# Substitutions in a minibinder against a Blautia chemotaxis protein

The target is a chemotaxis protein from Blautia.

Target sequence: MTCMDLGETQRTAVLLEKQAGTLRTLSAELEEISRTLKRNETLLQAGTSVEKEAGTLAELSYIAGQMGRALEMAAVYEQQAEKRVTEQYEGSGRNYTAPETVLVDCAAWEHLPDDILIY

Starting binder: LLELYLRRTMPNPEQMLEFFRMAERLHRRYRRAVREHGPGSPEARRARRRFLRAGFEHLARNFSS

The two are predicted to dock like this:
């Protein structure tokens, strides 16, 4: 299964962006703890380990945020594509295929801006 | 530490752990492609597409419930 409906896609994007924010906050807190630990020679190695964990969380925060933005843009793209299909009907059809099952799939990724996932 | 965070904050922490492990691996490959070939290179663009496709497929598989 390689599709999500529009609502699922939008909710997942919000979740990932929320997780990104929380991870960024946790990373900042770990960096403060690391600095406190590194003031003490006995705790220097522990402080360094905490600093490494903070860096990992910051990277994962960025990845989650970028995936959330990518999902949001894919949802916009599919919403616009569905609108174009609806406008192209000659009035002969009912709402058989467009309104019930707006789906987002891998094809939407081909239209994402190149600036998503930038280092 | 990520595992403890996810187990406390999410209903399905195993699925998010799998996502982050996959994402970190593919992100490393993308960073390597950028380092070796440049950010606009065909290699970097291909690695970016693979990462985005794999991420989407994982989320679609696991968030459809």
């Amino acid at each position: 299964m390689t599709c999500m409906d529009l609502g699922e896609t939008q909710r997942t994007a919000v979740l990932l962006e929320k997780q990104a924010g929380t991870l960024r906050t946790l990373s900042a807190e770990l960096e403060e703890i690391s600095r406190t630990l590194k003031r003490n020679e006995t705790l220097l190695q522990a402080g360094t380990s905490v600093e490494k964990e903070a860096g990992t969380l910051a990277e994962l925060s960025y990845i989650a945020g970028q995936m959330g933005r990518a999902l949001e843009m894919a949802a916009v793209y599919e919403q616009q594509a569905e609108k174009r299909v609806t406008e192209q009907y000659e009035g002969s059809g009912r709402n058989y295929t467009a309104p019930e099952t707006v789906l987002v799939d891998c094809a939407a990724w081909e239209h994402l801006p190149d600036d998503i996932l930038i280092y | 530490l990520l595992e403890l965070y996810l187990r406390r904050t999410m209903p399905n922490p195993e699925q998010m752990l799998e996502f982050f492990r996959m994402a970190e691996r593919l992100h490393r490959r993308y960073r390597r492609a950028v380092r070796e070939h440049g950010p606009g290179s065909p290699e970097a663009r291909r690695a970016r597409r693979r990462f985005l496709r794999a991420g989407f497929e994982h989320l679609a598989r696991n968030f459809s419930s």

The structures and binding effects here are model predictions, so experiments might show otherwise.

## Step 1: Phe20Ile + Tyr30Glu

The Phe20Ile + Tyr30Glu variant's predicted affinity is lower than that of the starting design. In the binder's second helix, Phe20 originally lies against target Leu23, Leu60 and Ala64, while Tyr30 hydrogen-bonds to the backbone of target Leu117. The variant cannot be placed reliably, so its contacts are unknown.

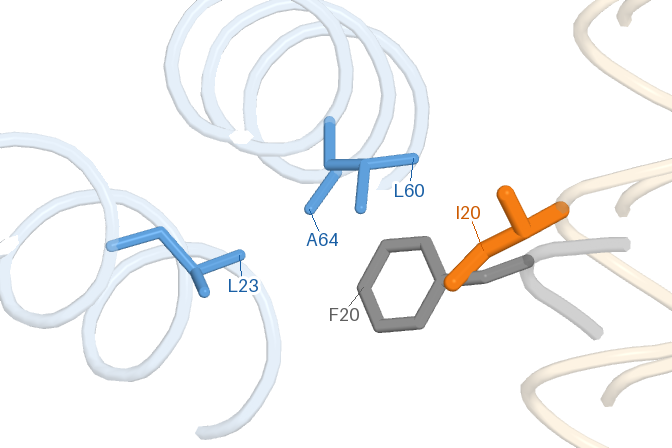
Phe20Ile beside target Leu23, Leu60 and Ala64, with the old side chain gray, the new one orange and target residues blue. Here and below, any dashes link polar atoms that lie close in one sampled model; the text follows the consensus of the predictions, so the two can differ.

## Step 2: Ala23Met + Phe51Ala

The binder is changed by Ala23Met + Phe51Ala, with no net effect on predicted binding. Methionine rests on target Ile63, which Ala23 only grazes, but removing the Phe51 ring gives up contacts with target Ile63, Met67 and Leu117. Gain and loss may cancel, and the starting design stays.

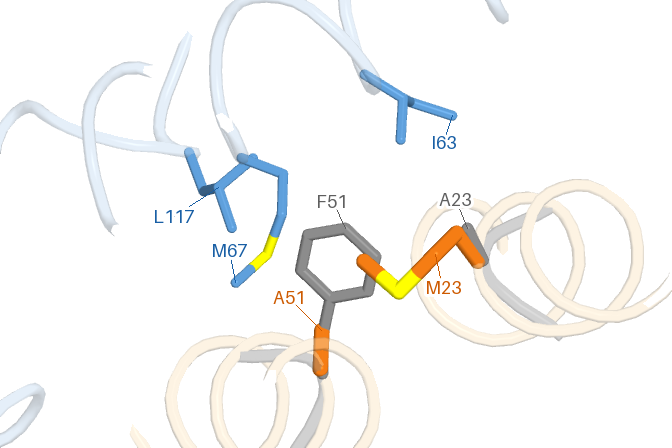
Phe51Ala and Ala23Met with target Ile63, Met67 and Leu117.

## Step 3: Leu52Phe

In the Leu52Phe variant, modelled binding is stronger than in the starting design. Leucine, in the third helix, scarcely reaches target Met67, Ala70, Trp109 and Leu112. Phenylalanine presses against these and target Ile116, suggesting that the larger ring fills a hydrophobic hollow. Leu52Phe is carried forward.

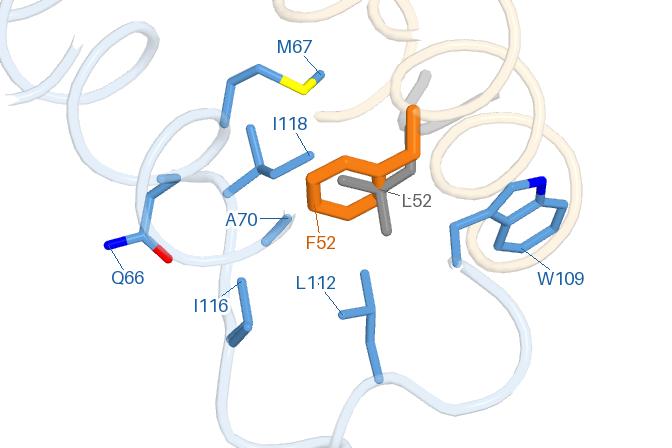
Leu52Phe among target Met67, Ala70, Trp109, Leu112 and Ile116.

## Step 4: Phe51Tyr + Phe52Met

Modelling suggests that, with Phe51Tyr + Phe52Met, the binder loses affinity relative to the best design so far. Tyr51 gains a hydrogen bond to target Gln66 but leaves Ile63. Met52 touches target Trp109 and Leu117, abandoning the rest of the hollow. The new polar contact apparently cannot repay the lost packing.

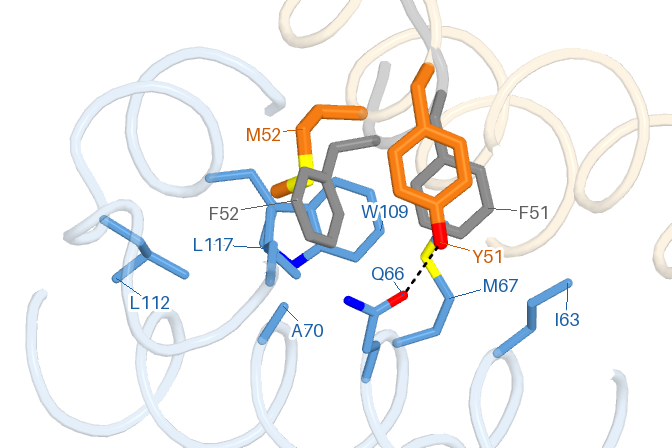
Phe52Met and Phe51Tyr with target Ile63, Gln66, Met67 and Trp109.

## Step 5: Leu2Val + Arg53Asn

The Leu2Val + Arg53Asn variant is predicted to bind less strongly than the best design so far. Val2, in the first helix, keeps target Leu60 and adds Leu57, while Asn53 loosens arginine's contact with target Cys106. Binder Phe20 also parts from target Leu23, so the cost may be partly indirect.

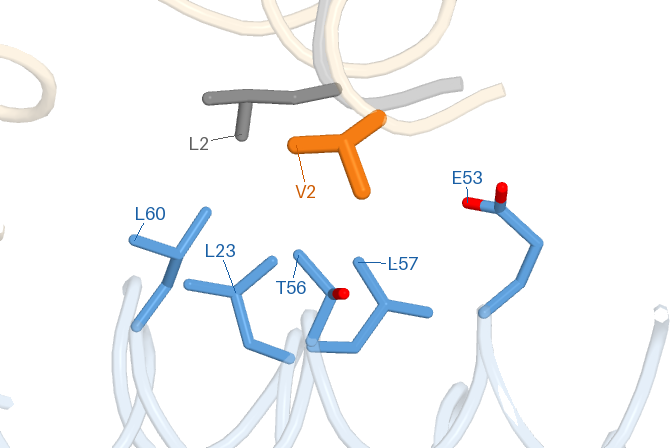
Leu2Val near target Leu23, Leu57 and Leu60.

## Step 6: Ala23Trp + Phe63Ser

The computed affinity of Ala23Trp + Phe63Ser falls below that of the best design so far. Trp23 reaches target Ile63 and Met67, but binder Phe19 loses its hold on that methionine, perhaps displaced by the bulky indole. Binder position 63 makes little contact before or after.

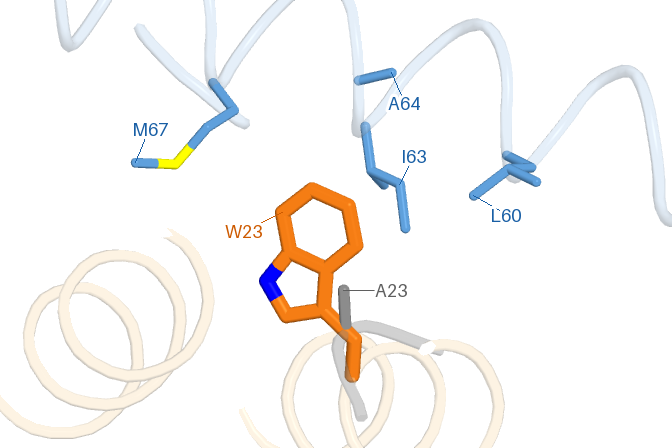
Ala23Trp beside target Ile63 and Met67.

## Step 7: Leu59Gln + Ser64Asn

The binder receives Leu59Gln + Ser64Asn, and a large impairment of predicted binding follows. Leu59, in the third helix, sits against target Thr12 and Met67; glutamine trades the methionine for target Leu16. Binder position 64 remains peripheral, so placing a polar amide among hydrophobic side chains is the likelier cost, though it is not tested alone.

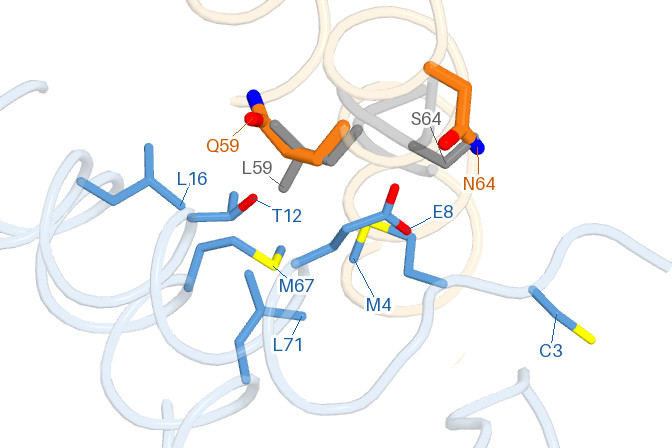
Leu59Gln and Ser64Asn with target Met4, Thr12, Leu16 and Met67.

## Step 8: Tyr5Trp

In the Tyr5Trp variant, modelled binding is weaker than in the best design so far. Both rings extend from the first helix onto target Thr22, Leu23 and Leu26, but only tyrosine hydrogen-bonds to target Gln19. Binder Met10 also shifts from target Leu15 to Gln19. The extra bulk seems to buy nothing that offsets these losses.

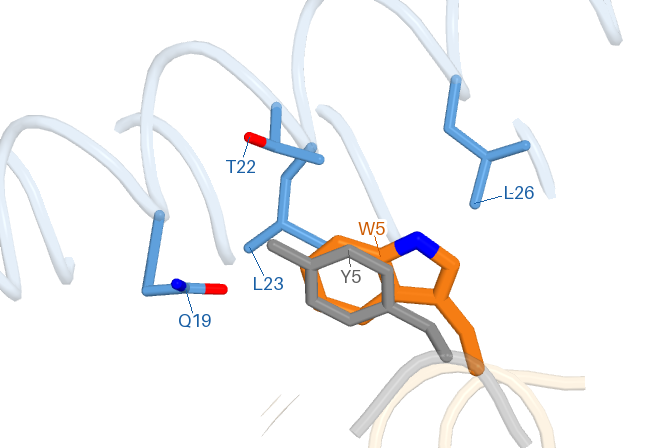
Tyr5Trp against target Gln19, Thr22, Leu23 and Leu26.

## Step 9: Phe20Leu + Phe52Gln

Modelling indicates that, with Phe20Leu + Phe52Gln, the binder loses much of its affinity. Rings disappear from two hydrophobic patches, around target Leu60 and Trp109, and one replacement is polar. This plausibly removes two anchors, although there is no dependable bound structure to confirm it.

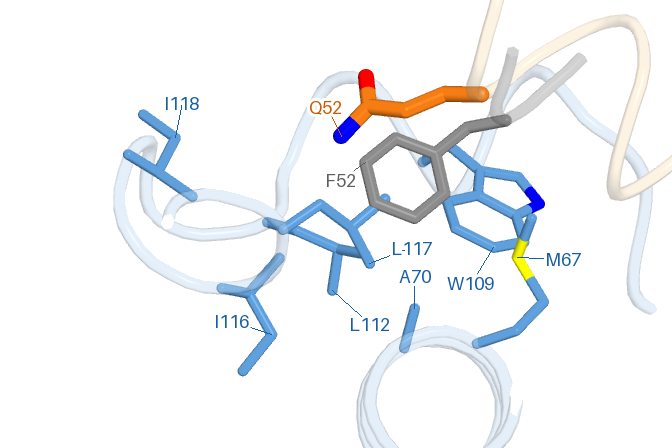
Phe52Gln with target Met67, Ala70, Trp109 and Leu112.

## Step 10: Glu24Arg + Arg45Val

The Glu24Arg + Arg45Val variant is expected to bind more strongly than the best design so far. Glu24, in the second helix, puts a negative charge beside target Glu59. Arginine turns that repulsion into a salt bridge and lays its long side chain along target Leu60 and Ile63. Binder position 45 has no lasting contact in either form, so the charge reversal is the probable, though unisolated, cause. Both substitutions are carried forward.

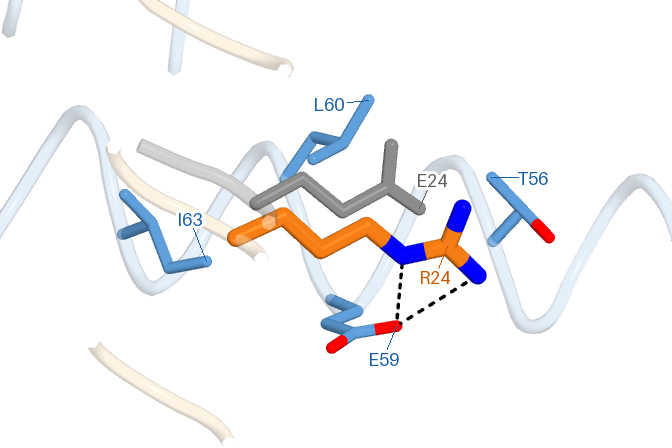
Glu24Arg beside target Glu59, Leu60 and Ile63.

## Step 11: Phe56Leu + Leu59Met

The Phe56Leu + Leu59Met variant's predicted affinity is lower than that of the best design so far. Phe56, in the third helix, occupies a broad site including target Met4, Leu71, Val104 and Trp109; leucine retains only the tryptophan. Met59 exchanges target Met67 for Leu16. Both replacements are hydrophobic, which suggests that size and shape also matter.

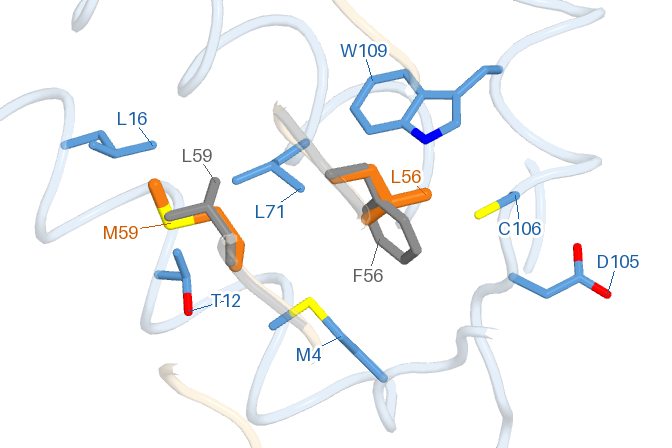
Phe56Leu and Leu59Met with target Met4, Thr12, Leu16, Leu71 and Trp109.

## Step 12: Tyr5Gln + Gly55Thr

The binder is changed by Tyr5Gln + Gly55Thr, and computed binding suffers severely. The tyrosine ring on target Thr22, Leu23 and Leu26 is removed, and a branched side chain appears where glycine skims target Met67. Threonine may crowd the interface, but the variant's placement is too uncertain to tell.

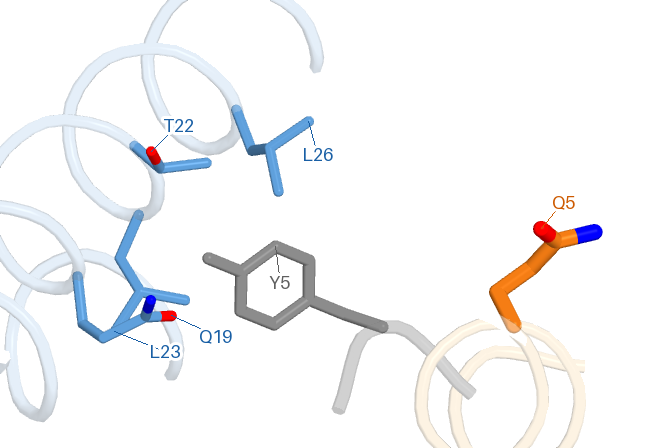
Tyr5Gln, overlaid on the earlier design's pose, with target Gln19, Thr22, Leu23 and Leu26.

## Step 13: Ala23Ser + Glu57Val

In the Ala23Ser + Glu57Val variant, predicted binding is about as strong as in the best design so far. Serine, like alanine, only brushes target Ile63, and valine takes over glutamate's contact with target Thr2. Neither substitution is kept.

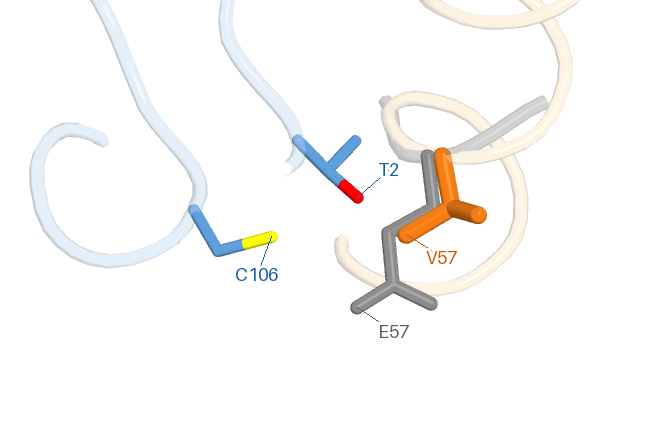
Glu57Val near target Thr2 and Cys106.

## Step 14: Tyr5Gln + Met10Ser

Modelling suggests that, with Tyr5Gln + Met10Ser, the binder gains affinity. The substituted residues' own contacts do not explain this: Gln5 keeps target Thr22 and Leu26 but loses Leu23 and the hydrogen bond to Gln19, while Ser10, in a loop, largely withdraws from target Leu15 and Gln19.

Nearby, however, the backbone of binder Thr9 now hydrogen-bonds to target Gln19, and binder Leu1 and Leu2 reach target Leu26 and Leu23, respectively. The first helix may settle into a better position. Both substitutions are carried forward, and their success casts suspicion on Gly55Thr in step 12.

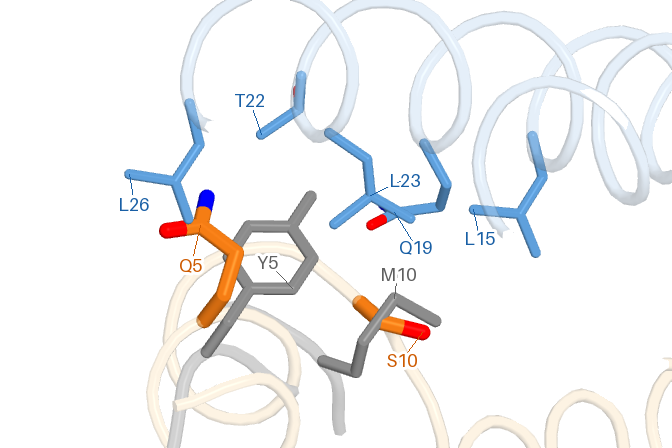
Tyr5Gln and Met10Ser with target Leu15, Gln19, Thr22 and Leu26.

## Step 15: Arg61Ala + Phe63Pro

The Arg61Ala + Phe63Pro variant is predicted to bind less strongly than the best design so far. Arg61 has little contact to lose, but Phe63 by now leans on target Leu15, whereas proline meets target Glu8. Lacking a backbone amide hydrogen, proline may also unsettle the end of the third helix.

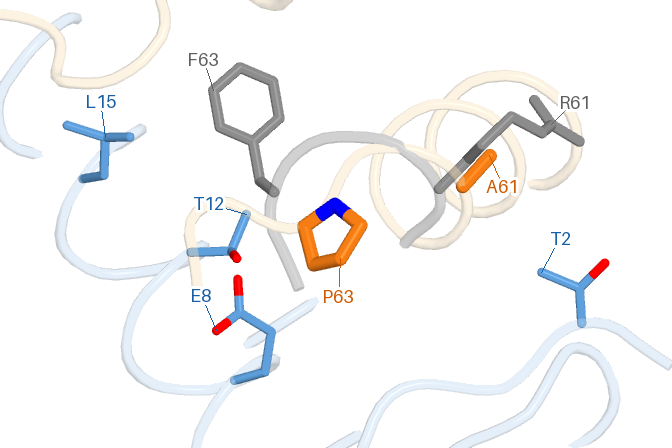
Phe63Pro and Arg61Ala with target Thr2, Glu8 and Leu15.

## Step 16: Leu2Gln + Arg53Lys

The computed affinity of Leu2Gln + Arg53Lys is far below that of the best design so far. Leu2 nestles against target Leu23 and Leu60, while glutamine finds no stable partner, and binder Thr9 loses its hydrogen bonds to target Gln19. Lys53 keeps its charge and touches target Trp109, so a loosened first helix seems the likelier explanation.

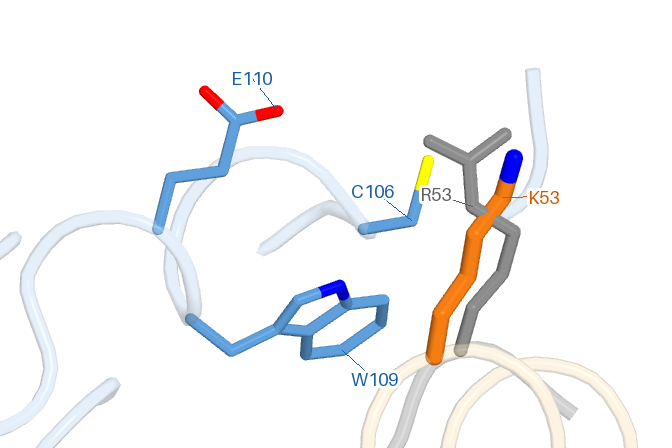
Arg53Lys near target Cys106, Trp109 and Glu110.

## Step 17: Phe20Glu + Leu59His

The binder receives Phe20Glu + Leu59His, and a steep decline in predicted binding follows. Glu20 keeps target Leu60 but loses Leu23 and Ala64, and His59 leaves target Met67 for Leu16. Burying charged or polar groups without partners is costly, and either substitution may incur that penalty.

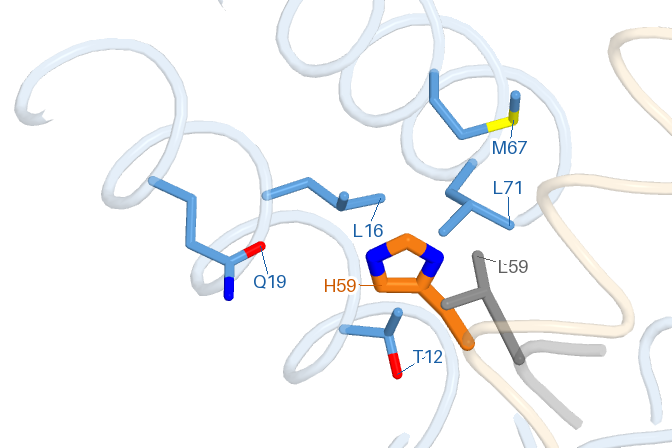
Leu59His with target Thr12, Leu16 and Met67.

## Step 18: His27Arg + Val34Ala

In the His27Arg + Val34Ala variant, modelled binding is stronger than in the best design so far. Arg27, in the second helix, preserves histidine's contacts with target Tyr62 and Ile63, adding a salt bridge to target Glu59 and hydrogen bonds to the backbone of target Ile118 and Tyr119. Ala34 meets target Tyr119, which valine does not steadily touch. Together these gains appear to outweigh losses elsewhere, including binder Arg28's salt bridge to target Glu59. Both substitutions are kept.

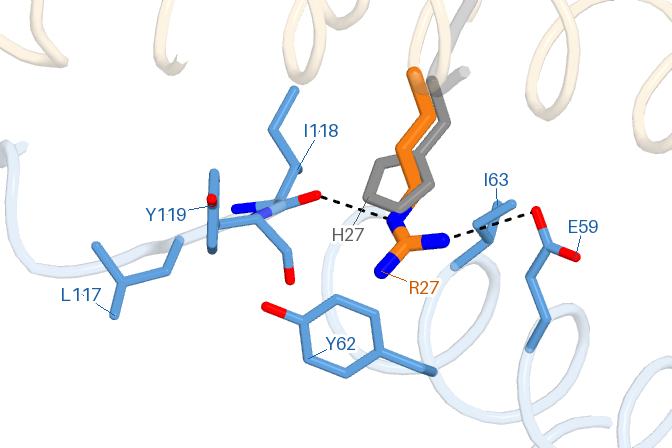
His27Arg with target Glu59, Tyr62, Ile63, Ile118 and Tyr119.

## The final design and what the predictions favor

The best design overall carries Tyr5Gln + Met10Ser + Glu24Arg + His27Arg + Val34Ala + Arg45Val + Leu52Phe. It is predicted to bind far better than the starting design, with a confidently modelled interface.

Final binder: LLELQLRRTSPNPEQMLEFFRMARRLRRRYRRAAREHGPGSPEAVRARRRFFRAGFEHLARNFSS

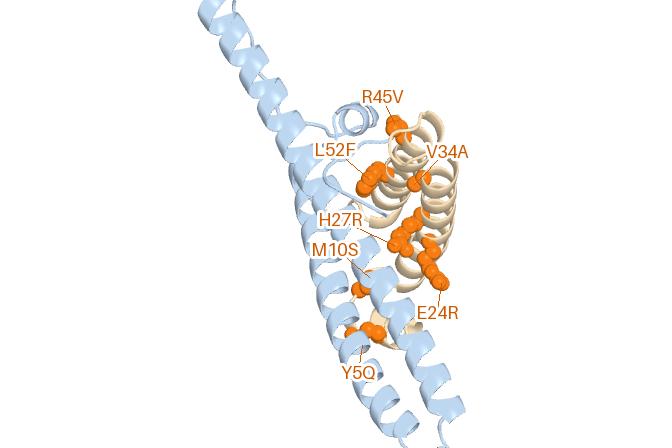
The final complex, with the target pale blue, the binder pale orange and side chains that differ from the start as orange spheres.

The predictions favor aromatic anchors on the binder: Phe20 against target Leu23, Leu60 and Ala64, Phe52 between target Met67 and Trp109, and Phe56 beside target Met4 and Leu71. Leucines at binder positions 2 and 59 extend this hydrophobic surface. Among these, only position 52 is tested alone; the others are inferred from paired substitutions.

Near target Glu59, the predictions favor arginine at binder positions 24 and 27. Near target Gln19, they favor the polar pair Gln5 and Ser10, with binder Thr9 supplying the hydrogen bonds. They argue against shrinking the aromatic anchors or placing polar groups at binder positions 2, 20, 52 and 59. Tryptophan at binder position 5 is also disfavored, as are, less certainly, tryptophan at 23, threonine at 55 and proline at 63.